Notebook on a nanobody against the antitoxin VbhA domain-containing protein of Kocuria dechangensis

The target was the antitoxin VbhA domain-containing protein from Kocuria dechangensis, possibly one domain of it. The binder was a nanobody, a single antibody domain that reaches its target mainly through three loops, CDR1, CDR2 and CDR3. Numbering is sequential along each chain shown.

Target sequence: MNISAMTAPELEKHLKDITAEQARRRDPAANAIPDEDRNEYLAAMSNGALQVDTDYIRQELFRHDADTRRSRAYFN

Starting design: QVQLQESGGGLVQAGGSLRLSCTASGRDFDDYIMGWFRQAPGKDREFVAAITGAVFLTDNAGSVKGRFTISRDNAKNTVYLQMNSLKPEDTAVYYCAATRSPNVRNVELIDYWGQGTQVTVSS

Co-folded model of the target and the binder:
Amino acid sequence: MNISAMTAPELEKHLKDITAEQARRRDPAANAIPDEDRNEYLAAMSNGALQVDTDYIRQELFRHDADTRRSRAYFN
Amino acid sequence: QVQLQESGGGLVQAGGSLRLSCTASGRDFDDYIMGWFRQAPGKDREFVAAITGAVFLTDNAGSVKGRFTISRDNAKNTVYLQMNSLKPEDTAVYYCAATRSPNVRNVELIDYWGQGTQVTVSS
Repeated sequence: MNISAMTAPELEKHLKDITAEQARRRDPAANAIPDEDRNEYLAAMSNGALQVDTDYIRQELFRHDADTRRSRAYFN
Repeated sequence: QVQLQESGGGLVQAGGSLRLSCTASGRDFDDYIMGWFRQAPGKDREFVAAITGAVFLTDNAGSVKGRFTISRDNAKNTVYLQMNSLKPEDTAVYYCAATRSPNVRNVELIDYWGQGTQVTVSS
């Protein structure tokens, strides 16, 4: 999946899925998800891999937000 | 400590294809963003492509977009670069790279480098 071709909603979906797994690991009782609804692929990933991908997505979302703010400033 | 070893370089005619491989030794391969850089004689090392470890998000230099595809196999601790429609200007030493930094294009933030493999594209 090429990061520069992804929309902000697509990036946000990946971020939501990864951060949901991270939250479940931090506090399973507070973030309970039925086992059949848990993403088994992400559940098998290391904490390090999840965090590195999270950082990468947030960097790209920041770039998207900066582009949007420049476009709004230009037309306003 | 991570050691990276490239393979698959060689001589190929323009329009041809090559597949590079890079095998990582050490722990936590999945934690690294893996990438490829290249360096032609007399030029600076430049970014080619990168891939993340969990959901396999990719980035490519504009000069190789649509021609080169990066992929990885975490079970084999290996990253690949499929190079299609090769041009003489693709001639370079290709280096495997590993980083935990999201700034994947920055040569100074790469944690580990391979020794490089030569790719030569003849006209």

Every structure and every binding outcome described here was computed, and none was measured at the bench. Whether any of these designs really binds is unknown.

In the modelled pose, the starting nanobody lay against the target's first few residues and a largely helical stretch from Tyr41 to Gln59. CDR2 supplied most of the contacts. The binder's Thr52, Gly53, Ala54 and Val55 all hydrogen-bonded to the target's Asp53, Thr52 through its side chain and the others through their backbone. Binder Leu57 packed on target Met6, Tyr56 and Ile57, and binder Thr58 paired backbone to backbone with target Met1 and Ile3. From CDR1, binder Asp31 reached target Ser46, Gly48 and Ala49, while binder Ile33 packed on target Val52 and Tyr56. From CDR3, binder Pro102 and Val104 both leaned on target Tyr56. This design was the first parent.

Trial 1 was Asp31Asn/Leu57Gly. In the parent, the side chain of Asp31 in CDR1 hydrogen-bonded to the target's Ser46 and to the backbone of its Ala49, and also packed on Gly48. Leu57 in CDR2 packed on the target's Met6, Tyr56 and Ile57. The double edit ranked far worse, and the parent stayed. The model placed neither new residue reliably, so no new contacts could be read. Asparagine lacks aspartate's charge and glycine has no side chain to pack, so either edit may have hurt; the trial could not separate them.

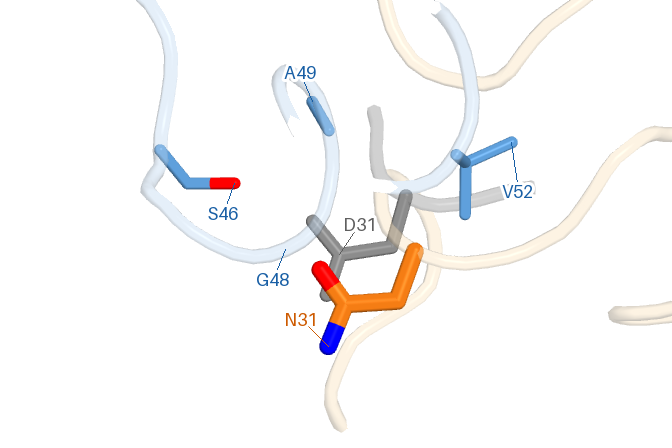
Close-up of the Asp31Asn edit near target residues Ser46, Gly48, Ala49 and Val52, with the old side chain gray, the new one orange and the target's residues blue. In every panel, a dashed line is a polar contact in that particular model; only those that persist from model to model count as bonds in the text.

Trial 2 was Asp30Glu, next door in CDR1. The parent's Asp30 made only marginal contact with the target's Met45 and Ala49. The edit keeps the negative charge and lengthens the side chain by one carbon. It is predicted to boost binding, and the new design became the parent. Glu30 now packed on the target's Met45, Ser46 and Ala49 and hydrogen-bonded to Ser46, at both its side chain and its backbone. The extra reach probably accounts for the gain. Binder Arg100, in CDR3, also picked up packing on target Val52.

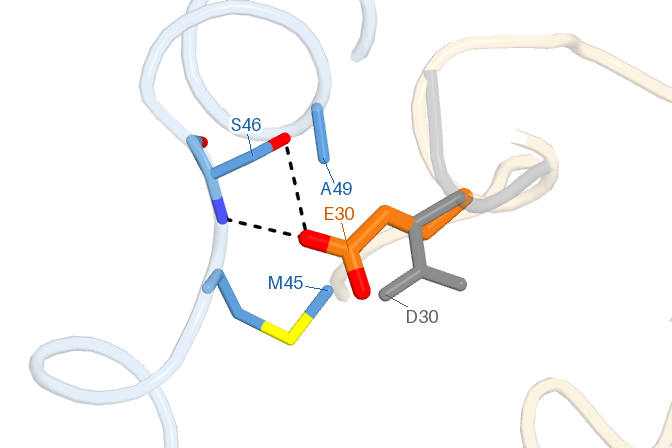
Close-up of the Asp30Glu edit with target residues Met45, Ser46 and Ala49.

Trial 3 was Asp31Thr, made on the parent carrying Glu30. Asp31 still held its hydrogen bonds to the target's Ser46 side chain and Ala49 backbone, along with its packing on Gly48. Threonine is of similar size and can hydrogen-bond, but it is uncharged. This edit ranked worse, and the parent was kept. Thr31 packed on the target's Gly48 and Ala49 but made neither of the old hydrogen bonds. Neighboring Glu30 lost its packing on Ser46 and its bond to that residue's backbone, and binder Asn60 lost a hydrogen bond to target Asn2. The likely reason is that packing alone did not make up for the lost polar contacts.

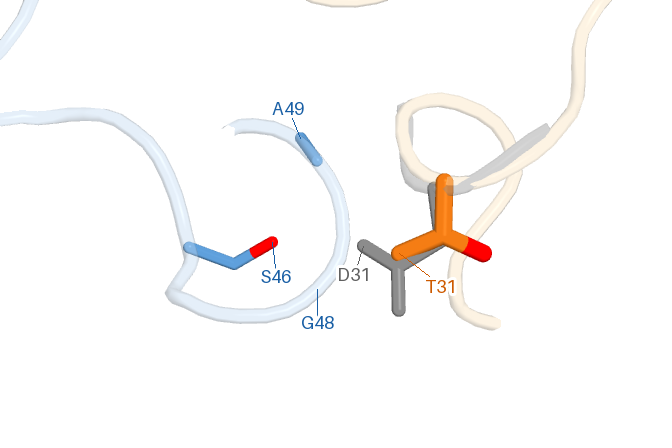
Close-up of the Asp31Thr edit with target residues Ser46, Gly48 and Ala49.

Trial 4 was Gly53Ala in CDR2. Gly53 had a single listed contact, a hydrogen bond from its backbone to the target's Asp53. The edit adds one methyl group. It is favored by the calculation, and the design with Ala53 became the parent. Ala53 kept the backbone bond to Asp53 and now packed on the target's Ala49, while binder Ala54 gained packing on target Leu50. There was a cost: Glu30 lost its packing on Met45 and its hydrogen bonds to Ser46. The small nonpolar contacts at Ala49 and Leu50 may have outweighed that loss.

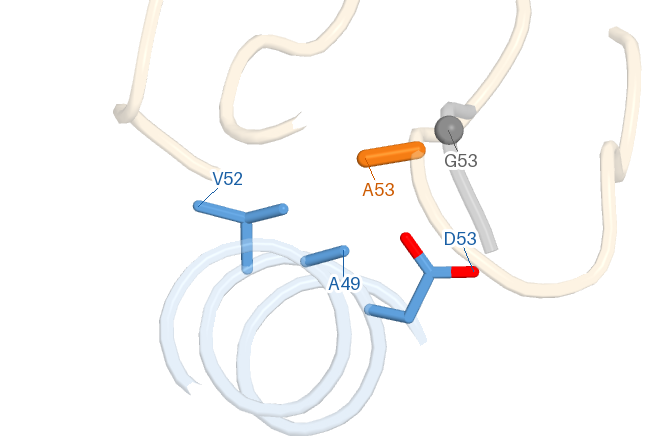
Close-up of the Gly53Ala edit with target residues Ala49, Val52 and Asp53.

Trial 5 was Thr58Gln, at the far end of CDR2. Thr58 paired backbone to backbone with the target's Met1 and Ile3. Glutamine is longer and still polar, and an edit to a side chain need not disturb such pairing. Even so, predicted binding was greatly reduced, and the parent stayed. Gln58 kept both backbone bonds. The losses were elsewhere: binder Leu57 and Pro102 both gave up their packing on target Tyr56. The contacts do not show why a change at position 58 would cause this.

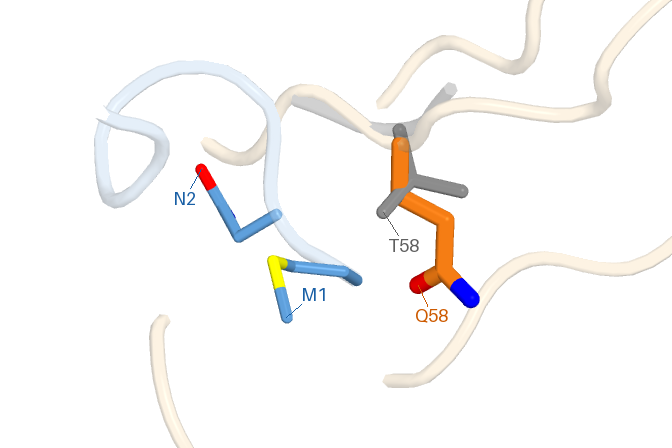
Close-up of the Thr58Gln edit with target residues Met1 and Asn2.

Trial 6 was Asp31Met/Ala54Asn. Asp31 hydrogen-bonded to the target's Ser46 and packed on Gly48. Ala54, in the middle of CDR2, was hemmed in by the target's Met45, Ala49, Leu50 and Asp53, and its backbone hydrogen-bonded to Tyr41 and Asp53. The pair is predicted to destabilize the complex strongly, so the parent did not change. Neither new residue had a trustworthy position. Methionine cannot replace aspartate's charge or hydrogen bonding, and asparagine puts a larger, polar group where a methyl had been; the share of each is unknown.

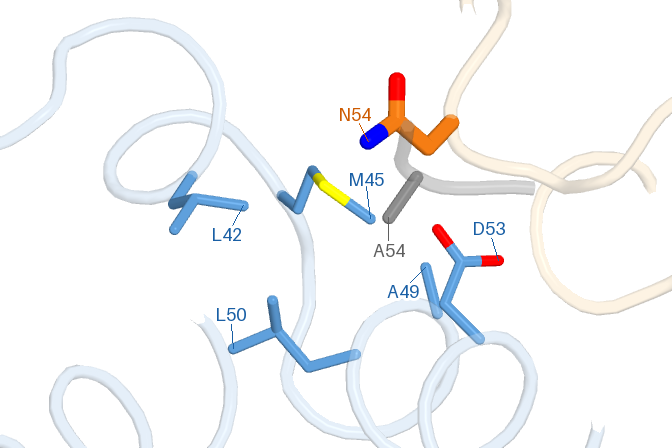
Close-up of the Ala54Asn edit with target residues Leu42, Met45, Ala49, Leu50 and Asp53.

Trial 7 was Ala53His/Pro102Trp. Ala53 packed on the target's Ala49 and held Asp53 through its backbone. Pro102, in CDR3, packed on the target's Asp55, Tyr56 and Gln59 and made a backbone hydrogen bond to Gln59. Both replacements are much larger and aromatic. The calculation strongly disfavored the combination, and the parent was retained. The new side chains could not be placed with confidence. Excess bulk is a reasonable suspicion at both sites, though the blame cannot be divided.

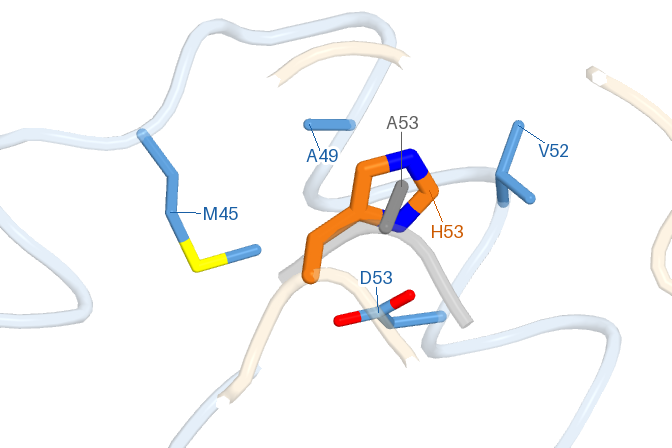
Close-up of the Ala53His edit with target residues Met45, Ala49, Val52 and Asp53.

Trial 8 was Glu30Arg/Ile33Glu, both in CDR1. Since Gly53Ala, Glu30 had only grazed the target's Ser46 and Ala49. Ile33 packed on Val52 and Tyr56. One edit reverses a charge; the other puts a charge in place of a greasy side chain. Together they ranked far worse, and the parent stood. No dependable pose emerged for either residue. A charged group facing Val52 and Tyr56 is a likely problem, but the effect of Glu30Arg was not isolated.

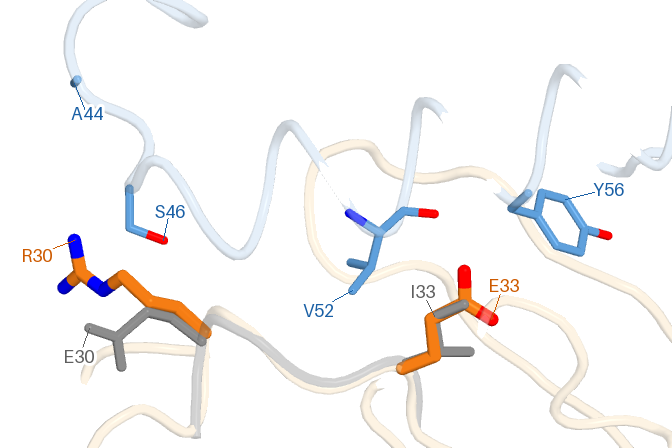
Close-up of the Glu30Arg/Ile33Glu variant laid onto the earlier design's pose, with target residues Ala44, Ser46, Val52 and Tyr56.

Trial 9 was Ala54Arg, a single edit. Ala54 had the same contacts as before: packing on the target's Met45, Ala49, Leu50 and Asp53, and backbone bonds to Tyr41 and Asp53. Arginine might be expected to like the nearby negative charge of Asp53, but it is far larger than alanine. Predicted binding fell sharply, and the parent remained. Arg54 had no reliable placement. Size probably mattered more here than any attraction between charges.

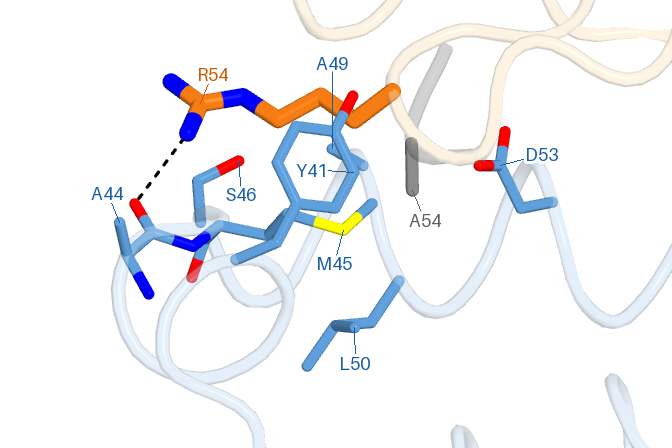
Close-up of the Ala54Arg edit with target residues Tyr41, Ala44, Met45, Ser46, Ala49, Leu50 and Asp53.

Trial 10 was Arg100Val/Val104Leu in CDR3. Arg100 packed on the target's Val52, and Val104 on its Tyr56. Both edits put in nonpolar side chains. The result ranked far worse than the parent, which was kept. Val100 still packed on Val52, Leu104 still packed on Tyr56, and binder Asn103 even gained a hydrogen bond to target Gln59. Against that, Leu57 lost its packing on Tyr56 and Pro102 lost its backbone bond to Gln59. These shifts seem small for so large a drop, and the trial does not say which edit was responsible.

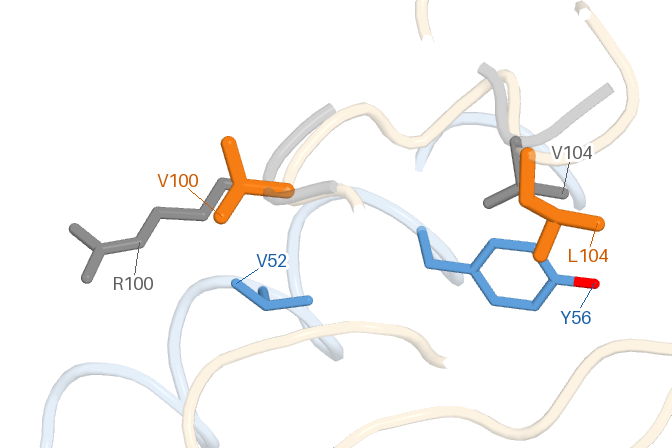
Close-up of the Arg100Val/Val104Leu edits with target residues Val52 and Tyr56.

Trial 11 was Ala54Trp, at the same crowded CDR2 position between the target's Met45, Ala49, Leu50 and Asp53. Tryptophan offers a broad aromatic surface to a partly nonpolar surround. The edit is predicted to diminish binding by a large margin, and the parent was unchanged. Trp54 could not be positioned confidently. As with arginine, the side chain was probably too big for the space.

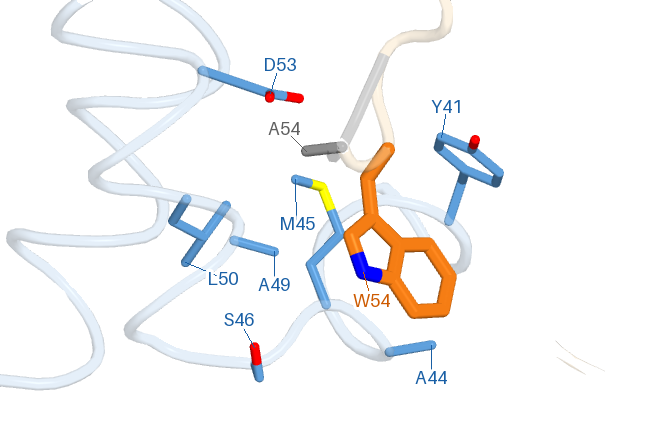
Close-up of the Ala54Trp edit with target residues Tyr41, Ala44, Met45, Ser46, Ala49, Leu50 and Asp53.

Trial 12 was Phe56Ile/Pro102Val. Phe56, in CDR2, made only light contact with the target's Met1, Tyr41 and Asp53. Pro102 had its packing on Asp55, Tyr56 and Gln59 and its backbone bond to Gln59. Both new residues are aliphatic. The double edit ranked far worse, leaving the parent in place. The model settled on no clear position for either one. Ile56 gives up an aromatic ring and Val102 gives up proline's rigidity, but which loss counted is open.

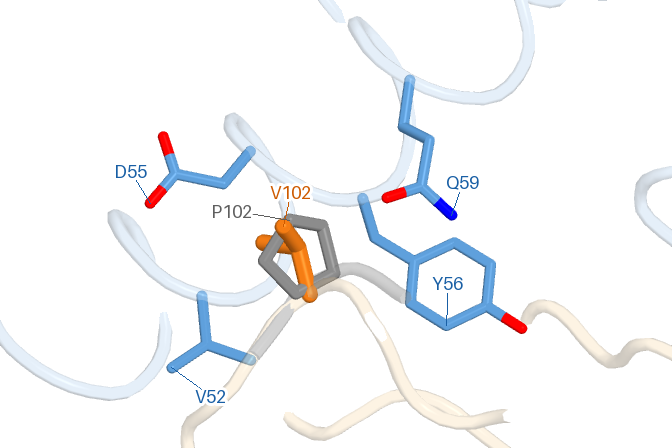
Close-up of the Pro102Val edit with target residues Val52, Asp55, Tyr56 and Gln59.

Trial 13 was Thr52Tyr, at the start of CDR2. Thr52 hydrogen-bonded to the target's Asp53 through its side chain and packed on Tyr56. Tyrosine also carries a hydroxyl, but on a much larger aromatic side chain. The calculation disfavored it strongly, and the parent held. No confident contacts were available for Tyr52. The added bulk probably did not fit where the compact threonine had sat.

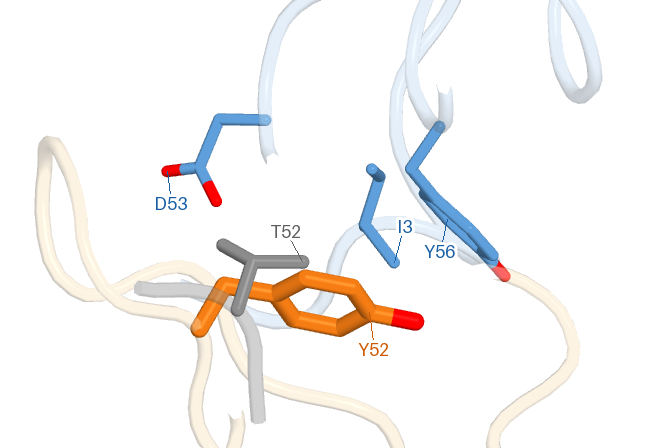
Close-up of the Thr52Tyr edit with target residues Ile3, Asp53 and Tyr56.

Trial 14 was Arg100Leu, which tested position 100 alone. Arg100 packed on the target's Val52. Leucine is nonpolar, like valine, but shorter than arginine. It ranked worse, though not by the wide margin of the earlier double edit, and the parent stayed. Leu100 only brushed Val52. Its shorter reach is a plausible reason.

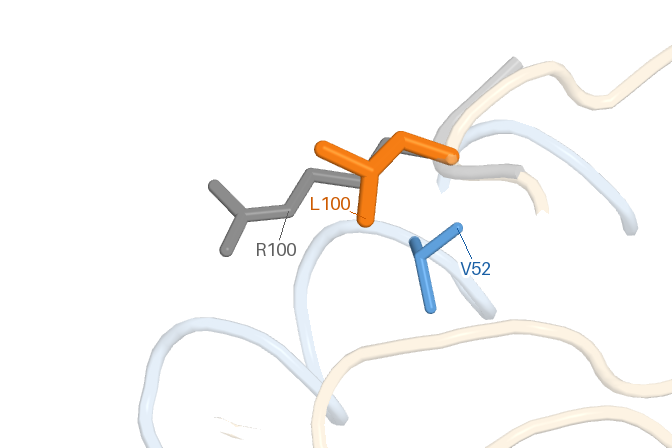
Close-up of the Arg100Leu edit with target residue Val52.

Trial 15 was Phe56Val, again at the CDR2 position that lightly touched the target's Met1, Tyr41 and Asp53. Valine is much smaller and has no ring. Predicted binding was far lower, and the parent was kept. Val56 still skimmed Met1 and Tyr41 but no longer reached Asp53. Binder Leu57 and Pro102 both lost their packing on target Tyr56. The phenylalanine may matter through its bulk, more than its few direct contacts suggest.

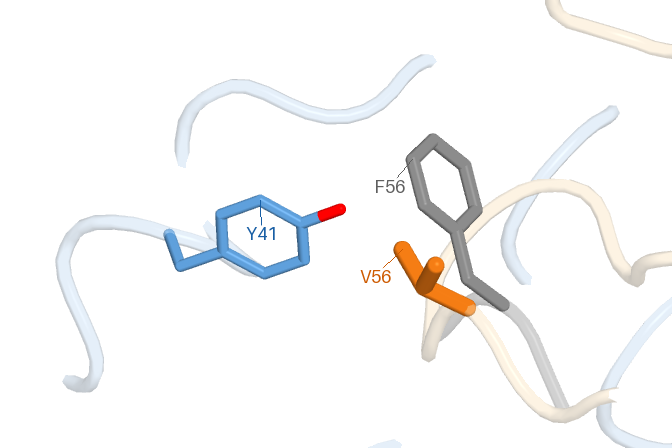
Close-up of the Phe56Val edit with target residue Tyr41.

Trial 16 was Ala53Phe/Leu57Phe. Ala53 packed on the target's Ala49 and bonded to Asp53 through its backbone. Leu57 packed on Met1, Met6, Tyr56 and Ile57. Each edit brings in a large aromatic ring. The pair is predicted to destabilize the complex badly, so the parent carried on. Neither phenylalanine was placed reliably. Too much bulk at one or both positions is the likely cause.

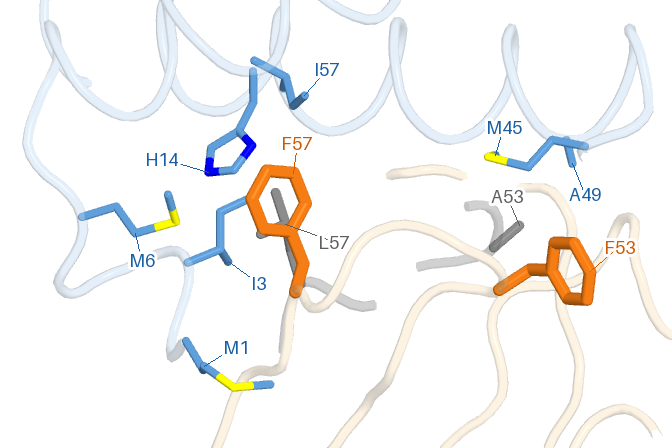
Close-up of the Ala53Phe/Leu57Phe edits with target residues Met1, Ile3, Met6, His14, Met45, Ala49 and Ile57.

Trial 17 was Val55Leu/Leu57Ile. Val55 packed on the target's Ile18 and hydrogen-bonded to Asp53 through its backbone; Leu57 had its packing on Met1, Met6, Tyr56 and Ile57. Both edits stay nonpolar: one adds a carbon, the other only changes the branching. The pair ranked better and became the parent. Leu55 kept its old contacts and added packing on His14. Ile57 exchanged Met1 for Ile3 and kept the rest. Binder Thr58 gained a hydrogen bond to target Asn2, while Pro102 lost its packing on Tyr56. Better nonpolar contact probably helped, but the two edits were not tested apart.

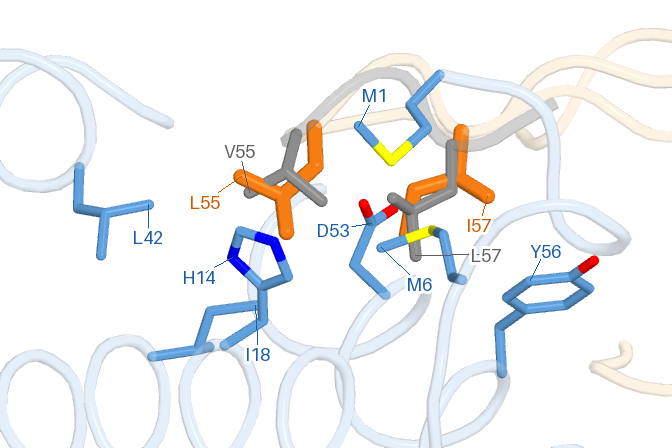
Close-up of the Val55Leu/Leu57Ile edits with target residues Met1, Met6, His14, Ile18, Leu42, Asp53 and Tyr56.

That design was the best of the series. It carries Asp30Glu/Gly53Ala/Val55Leu/Leu57Ile, and its predicted binding ranked far better than that of the starting design.

Final design: QVQLQESGGGLVQAGGSLRLSCTASGRDFEDYIMGWFRQAPGKDREFVAAITAALFITDNAGSVKGRFTISRDNAKNTVYLQMNSLKPEDTAVYYCAATRSPNVRNVELIDYWGQGTQVTVSS

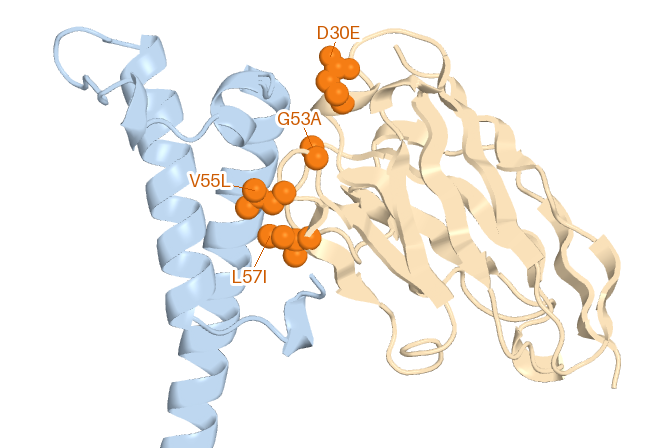
The whole final complex, with the target pale blue, the binder pale orange and the side chains that differ from the start shown as orange spheres.

What this target wants, as far as the predictions go, is a closely fitted CDR2 with support from the other two loops. At binder positions 53 and 54 they favor alanine: small enough to sit by the target's Ala49 while the backbone bonds to Asp53. Arginine and tryptophan each failed alone at 54, and larger residues at 53 failed only in pairs. Threonine is favored at 52, beside Asp53 and Tyr56, and at 58, near the target's first residues, though the reason at 58 is unclear. Positions 55 and 57 appear to suit mid-sized aliphatic side chains, with leucine and isoleucine the best pair found. Phenylalanine is worth keeping at 56.

In CDR1, the predictions favor aspartate at 31, where threonine alone lost hydrogen bonds, and glutamate at 30, although its contacts faded once Ala53 was in place. Ile33 seems to suit the nonpolar patch at Val52 and Tyr56; its one replacement, a charged one, was tested only in a pair. In CDR3, a long arginine at 100 is favored over leucine. Pro102 and Val104 are best left alone, with the caution that they were changed only alongside other edits. The main things to avoid are bulk at 52 and 54, loss of the charge at 31, and trimming of Phe56.